Designing a minibinder against a DUF305 protein

The target is a DUF305 domain-containing protein from Deinococcota.

Target sequence: MRFYPLLLTLILGLGLAQHAHTSPQASPERSFLSAMIAHHEGALEMARYALERGKDPAVKAWAQAILRDQAQEITQMRTWLVSLGGLDPEAHGAMQKEMAAMLAQLKAAPDPDRAFVELMLLHHKGAVEMALEALTTAKDRRVLDLARDIILAQAQEMHAFRLWLLK

Starting binder sequence: SDADDARLERRFMELLFDIIDDFIDDFGGDPDLIREHERIKREFADNPDFTFENDPDLSRRGFLAFLNLLDDDMRRN

The predicted pose of the binder on its target:
Amino acid sequence: MRFYPLLLTLILGLGLAQHAHTSPQASPERSFLSAMIAHHEGALEMARYALERGKDPAVKAWAQAILRDQAQEITQMRTWLVSLGGLDPEAHGAMQKEMAAMLAQLKAAPDPDRAFVELMLLHHKGAVEMALEALTTAKDRRVLDLARDIILAQAQEMHAFRLWLLK
Amino acid sequence: SDADDARLERRFMELLFDIIDDFIDDFGGDPDLIREHERIKREFADNPDFTFENDPDLSRRGFLAFLNLLDDDMRRN
Repeated sequence: MRFYPLLLTLILGLGLAQHAHTSPQASPERSFLSAMIAHHEGALEMARYALERGKDPAVKAWAQAILRDQAQEITQMRTWLVSLGGLDPEAHGAMQKEMAAMLAQLKAAPDPDRAFVELMLLHHKGAVEMALEALTTAKDRRVLDLARDIILAQAQEMHAFRLWLLK
Repeated sequence: SDADDARLERRFMELLFDIIDDFIDDFGGDPDLIREHERIKREFADNPDFTFENDPDLSRRGFLAFLNLLDDDMRRN
């Protein structure tokens, strides 16, 4: 069985690949900001659920702070993306799917306070990992500063979450 | 200013080390991970001219040390 027509198609495909390679928008900054926006949007949804269904005052205070602070960071990241090629729909969409699964786990849990803290611990660990990658790959000073701020703030919250979980 | 930025960047690292120290005090950690964290703090203290630009690897190692201690704690508990 011979596929010589398929080989000819691959040669023509190099021209299409050349057009894909001319995208000026592939960058570590664009990928990071696009994924981090979806990641933060997931945290907002979980925080709204915890405010509605949770009872623990510390959990509610954390959820309020997340809603305020991460919403502000989303606005900033979207603003920067305008000059960095706009939202990357693949990076954003992939992360959005991950966050939807995390929200579903929260909604299925019998104890919304404990589930929020456990899931937000994993969420923050993911944010720190993404921000650490940005520190090695990004060059835009605004993105580097945000990545460091995310790591510091979320490391402080993760310490507090671990203390709360030991109760 | 550049001098103000450098001072804020040193303050940032000091706060990171305080977070990690508090984490170790509360949860412990693998002795090798604690030694690496202490080594990073000594390297920082030995570099009074530290900035993120002139030693980007030090801040990255500091954050990675935190993640490793967190992973160790989560595996033990």

Every structure and binding outcome here is a computational prediction, and none comes from an assay.

1. What does Leu8→Glu do in the binder's first helix? Prediction: the modelled interface improves, and this variant replaces the starting design as the template, the best design so far. Neither leucine nor glutamate holds a steady contact with the target, although far away the binder's Met74 picks up the target's Leu122. Glutamate may suit a position outside the interface better than a greasy leucine, but the local contacts do not explain the gain.

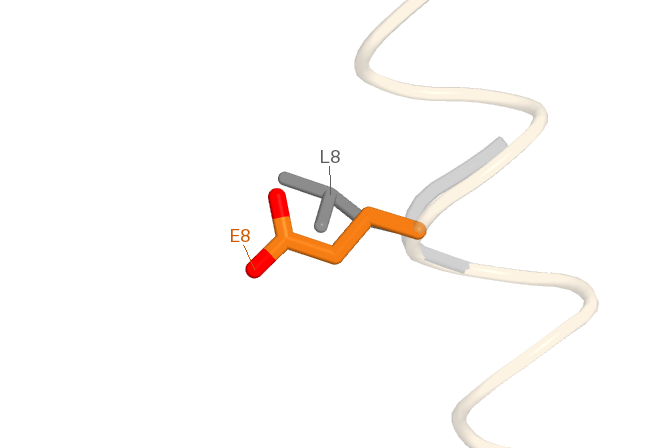
Leu8→Glu, with the old side chain in gray and the new in orange; target residues, blue in the close-ups, are too distant to appear here. Here and below, any dashes link polar atoms that lie close in one sampled model; the text counts only contacts that most of the models share.

2. How does Ile19→Gln, further along the first helix, compare with the template? Prediction: binding is about the same, so Ile19 stays. Isoleucine rests against the target's Leu152, Ala155 and Gln156. Glutamine keeps Ala155 and Gln156 but trades Leu152 for a hydrogen bond to the target's His159. The polar gain may roughly offset the hydrophobic loss.

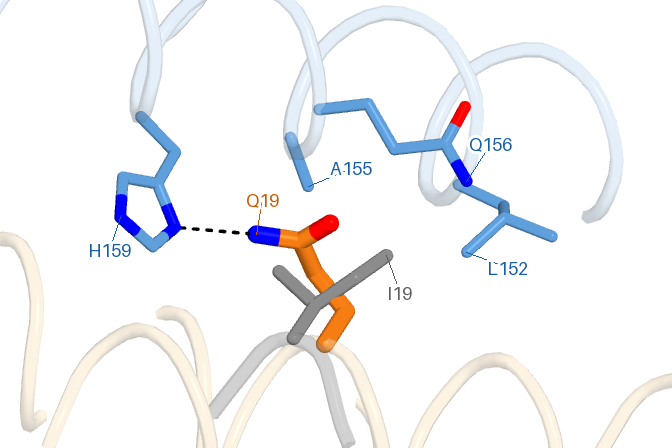
Ile19→Gln beside the target's Leu152, Ala155, Gln156 and His159.

3. What follows from Leu16→Gln in the same helix? Prediction: the variant is a poorer predicted binder and is set aside. Both side chains only graze the target's Leu152, yet contacts shift along the binder's third helix. Its Phe63, Phe66 and Leu70 lose the target's Leu135, Met158 and Lys125, respectively, while its Leu70 and Met74 reach the target's Arg162. Leu16 may help hold the binder's helices in position, a job less suited to a polar amide.

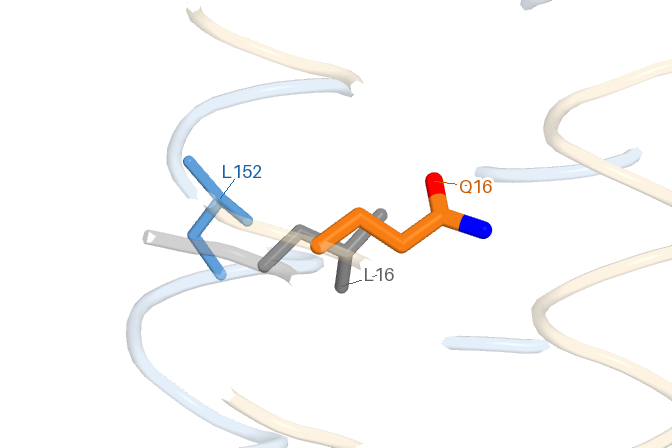
Leu16→Gln near the target's Leu152.

4. What is the effect of Asp5→Ala, near the start of the first helix? Prediction: the edit is harmless but brings no gain, and the template stands. Aspartate forms a salt bridge with the target's Arg141, whereas alanine has no lasting contact. That bridge seems dispensable, perhaps because the binder's Glu9 can pair with the same arginine.

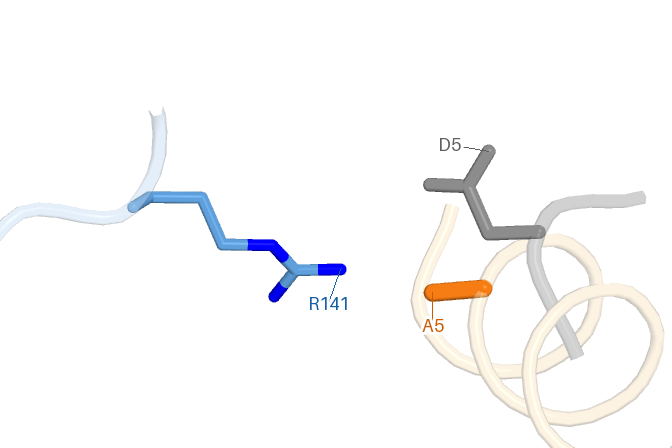
Asp5→Ala with the target's Arg141.

5. How does the design fare with Ser59→Val in its third helix? Prediction: it ties with the template in silico, so Ser59 remains. Serine makes no consistent contact, and valine only brushes the target's Leu132 and Leu135. Among other shifts, the binder's Phe12 and Phe52 gain contact with that Leu135 while its Phe63 loses it. The added hydrophobic bulk appears to redistribute the packing without improving it.

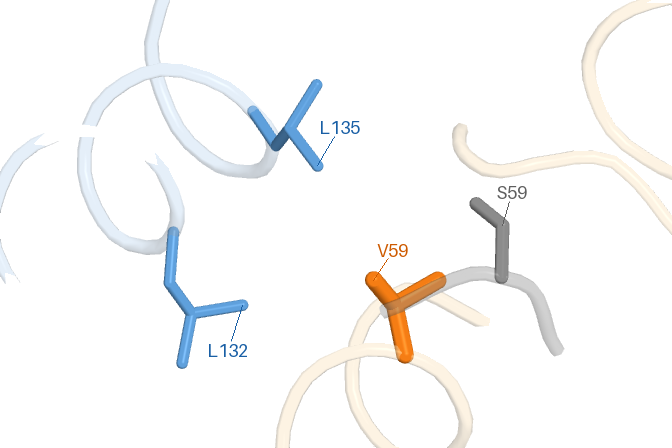
Ser59→Val next to the target's Leu132 and Leu135.

6. What happens with Phe27→Tyr at the far end of the first helix? Prediction: binding is weaker in the model, and the template keeps Phe27. Either ring lies against the target's His159, Arg162, Leu163 and Leu166, and tyrosine adds hydrogen bonds to the backbone of His159 and Leu163. Elsewhere, the binder's Arg60 loses the target's Thr136, though its Phe12 and Phe52 gain some packing. One reading is that taking the hydroxyl out of water costs more than its new bonds repay.

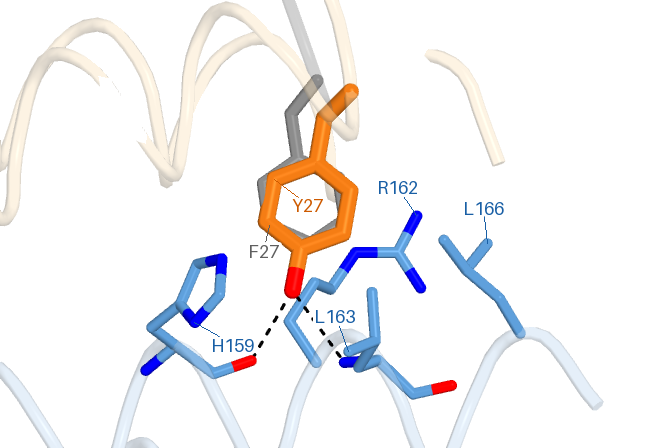
Phe27→Tyr among the target's His159, Arg162, Leu163 and Leu166.

7. Where does Phe52→Leu, in a binder loop, leave the design? Prediction: it underperforms in silico, and the edit is dropped. Leucine touches the target's Arg148 just as phenylalanine does, so the identity of the partner does not explain the loss. A broad aromatic face may cover the arginine and its surroundings better than a smaller, branched side chain.

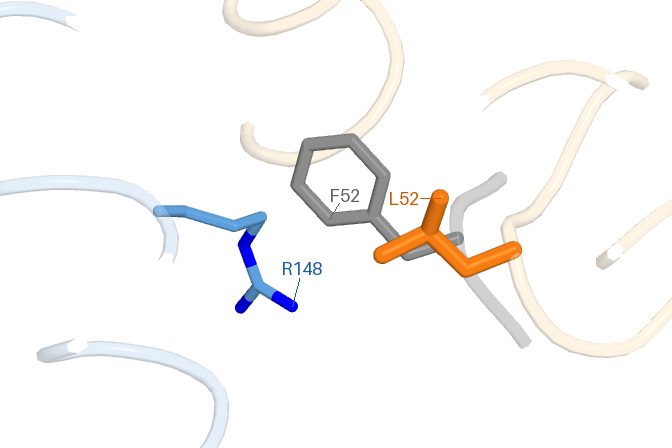
Phe52→Leu against the target's Arg148.

8. What does Asp5→Gln do back in the first helix? Prediction: modelled binding holds level, and Asp5 is retained. The salt bridge to the target's Arg141 gives way to a glancing contact with that residue. Together with the alanine in round 4, this suggests that the binder does not need a negative charge at position 5.

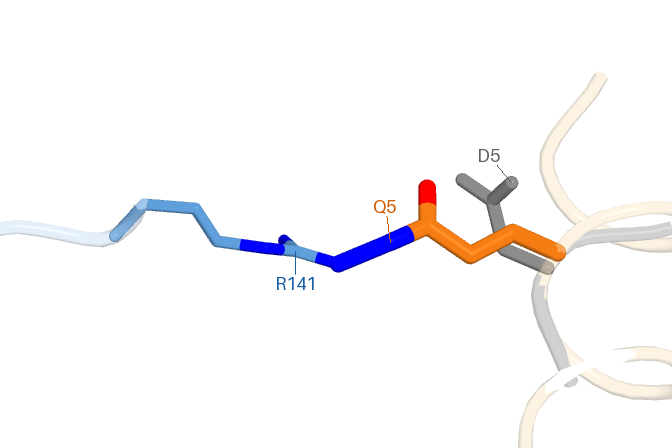
Asp5→Gln beside the target's Arg141.

9. How does the interface respond to Phe23→Met in the first helix? Prediction: this is a better predicted binder, and Met23 joins Glu8 in the template. Both side chains lean on the target's His159. The differences lie elsewhere: the binder's Met74 exchanges the target's Leu122 for Arg162, its Asn77 reaches the target's Leu166, and its Ile19 loses the target's Leu152. A flexible methionine may let the end of the binder settle against the target more comfortably than a rigid ring allows.

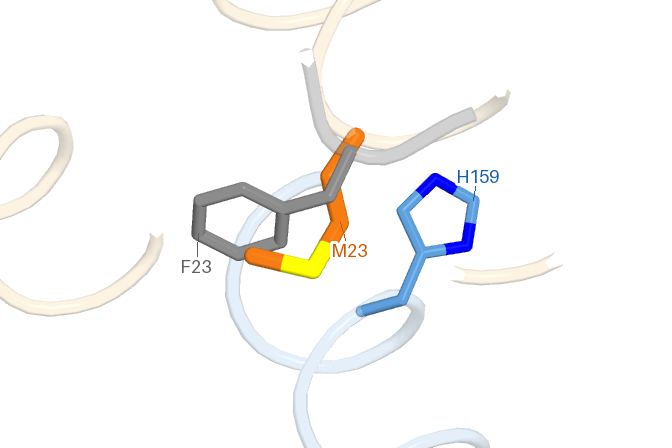
Phe23→Met alongside the target's His159.

10. What comes of Phe63→Val in the third helix? Prediction: the variant outperforms the template in silico, so Val63 is carried forward. Phenylalanine contacts the target's Leu132, Leu135 and Ile151. Valine keeps Leu132 and Ile151 and gives up Leu135, while the binder's Ile19 recovers the target's Leu152. The ring may be bulkier than this hydrophobic patch comfortably accepts, with valine supplying suitable chemistry in less space.

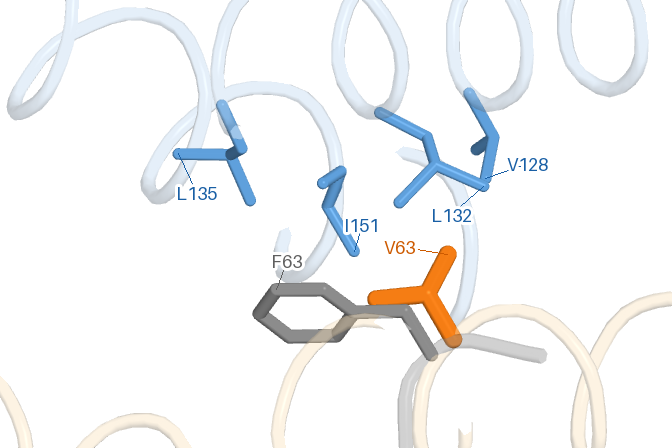
Phe63→Val with the target's Val128, Leu132, Leu135 and Ile151.

11. What does Leu15→Asp mean for the first helix? Prediction: expected binding is essentially unchanged, and Leu15 stays. Aspartate touches the target's Leu152, as leucine does. A carboxylate is normally a poor partner for a hydrophobic side chain, so the tolerance suggests a position at the rim of the interface, where the charge can still reach water.

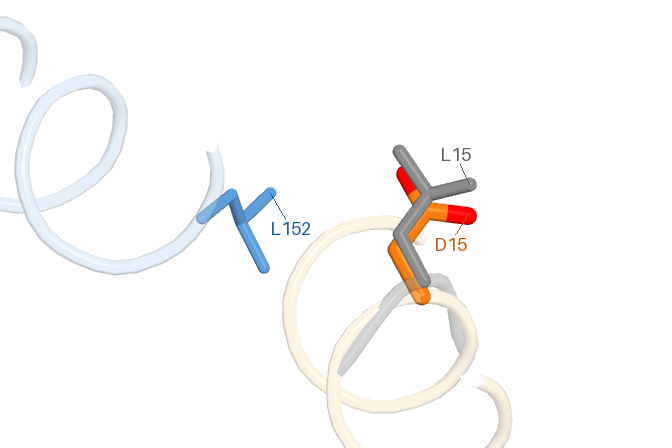
Leu15→Asp next to the target's Leu152.

12. How does Leu70→Tyr play out in the third helix? Prediction: the modelled interface is neither better nor worse, and the edit is not kept. Leucine meets the target's Lys125 and Arg162, while tyrosine meets Leu121, Lys125 and Met158. The binder's Phe66 also gains the target's Val128, but its Asn77 leaves the target's Leu166. The larger side chain seems to exchange one arrangement for another of similar value.

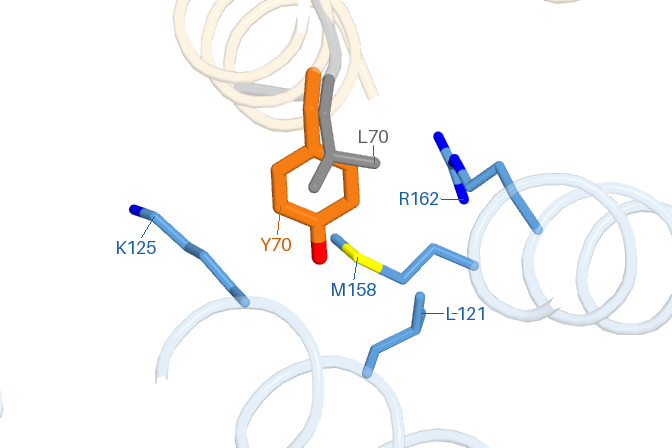
Leu70→Tyr amid the target's Leu121, Lys125, Met158 and Arg162.

13. What is the result of Asp26→Ser, late in the first helix? Prediction: the edit is neutral for computed binding, leaving the template as it is. Aspartate hydrogen-bonds to the target's His159 and touches its Leu163, whereas serine keeps only the hydrogen bond. Neither the charge nor the leucine contact appears essential. Since both residues bond to the histidine, this round cannot tell us what that bond is worth.

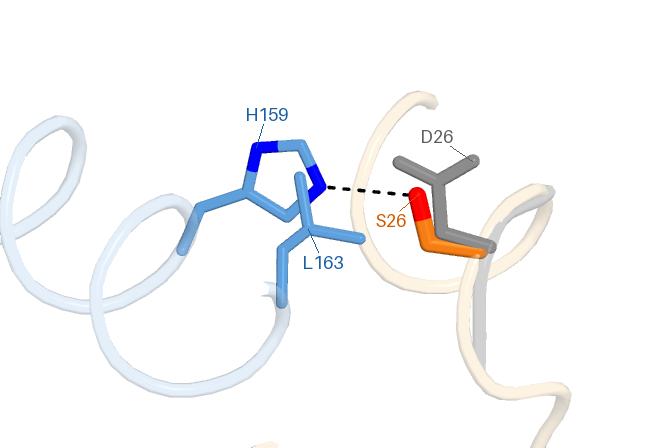
Asp26→Ser near the target's His159 and Leu163.

14. How does Phe52→Trp fare in the binder's loop? Prediction: it matches the template in silico, and Phe52 remains. In this template, phenylalanine lies against the target's Leu135 and Arg148. Tryptophan loses the arginine but stays on Leu135 and hydrogen-bonds to its backbone. Set beside the leucine of round 7, this hints that a large aromatic side chain matters more than the arginine contact itself, although the two edits are made on different templates.

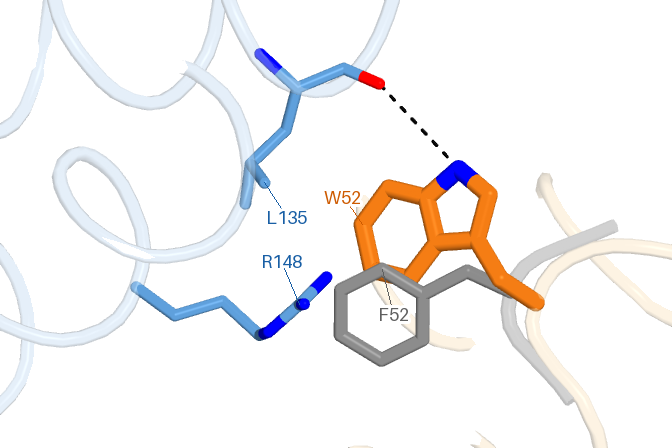
Phe52→Trp beside the target's Leu135 and Arg148.

15. What happens with Asp71→Trp in the third helix? Prediction: binding in the model is much the same, so Asp71 stays. Aspartate forms a salt bridge with the target's Lys125, while tryptophan spreads over its Leu121, Leu122, Lys125 and Met158. Nearby, the binder's Leu70 shifts from that lysine to that methionine, and its Leu67 and Asn77 lose the target's Glu129 and Leu166, respectively. The new packing may only make up for what is given away.

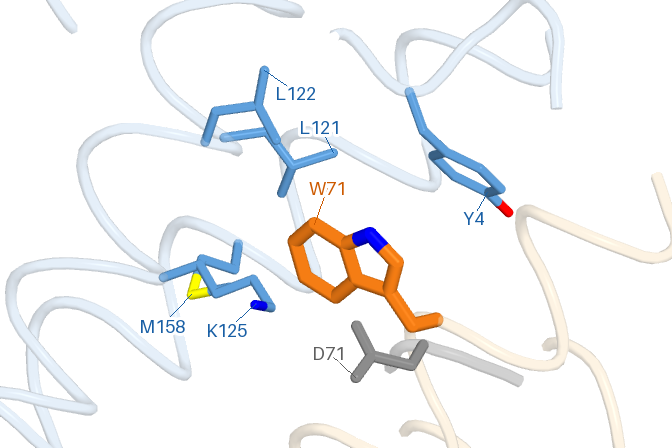
Asp71→Trp with the target's Tyr4, Leu121, Leu122, Lys125 and Met158.

The best design overall is the template from round 10, which carries Leu8→Glu, Phe23→Met and Phe63→Val. It is a far better predicted binder than the starting design, and its interface is modelled with confidence.

Final binder sequence: SDADDAREERRFMELLFDIIDDMIDDFGGDPDLIREHERIKREFADNPDFTFENDPDLSRRGVLAFLNLLDDDMRRN

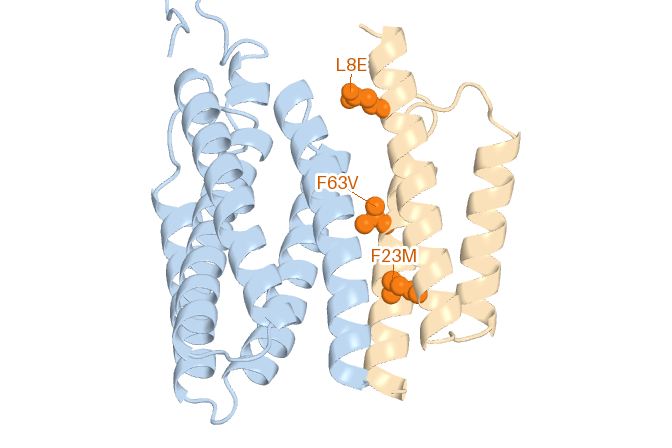
The final complex, with the target in pale blue, the binder in pale orange and the changed side chains Glu8, Met23 and Val63 as orange spheres.

For this target, the predictions favor two binder helices presenting a largely hydrophobic face. On the first helix, Phe12, Leu15 and Ile19 gather around the target's Leu152, while Met23 and Phe27 meet its His159. On the third, Val63, Leu64, Phe66 and Leu67 cover a surface that includes the target's Val128, Leu132, Ile151 and Met158, with the binder's Leu70 and Met74 continuing the face. Salt bridges join the binder's Glu9, Asp71 and Asp73 to the target's Arg141, Lys125 and Arg162, respectively. Several of these binder positions are never edited, so their importance is inferred from contacts alone.

The clearest predicted preferences in the binder are a flexible methionine at 23, a compact valine at 63, phenylalanine over tyrosine at 27, an aromatic ring at 52 and a hydrophobic leucine at 16. Glutamate is favored over leucine at 8, even though it ends up near the like charge of the target's Asp145. Positions 5, 15, 19, 26, 59, 70 and 71 accept the alternatives tried without benefit. The predictions argue against glutamine at 16, tyrosine at 27 and leucine at 52, and against assuming that a larger side chain or an extra hydrogen bond makes a better fit.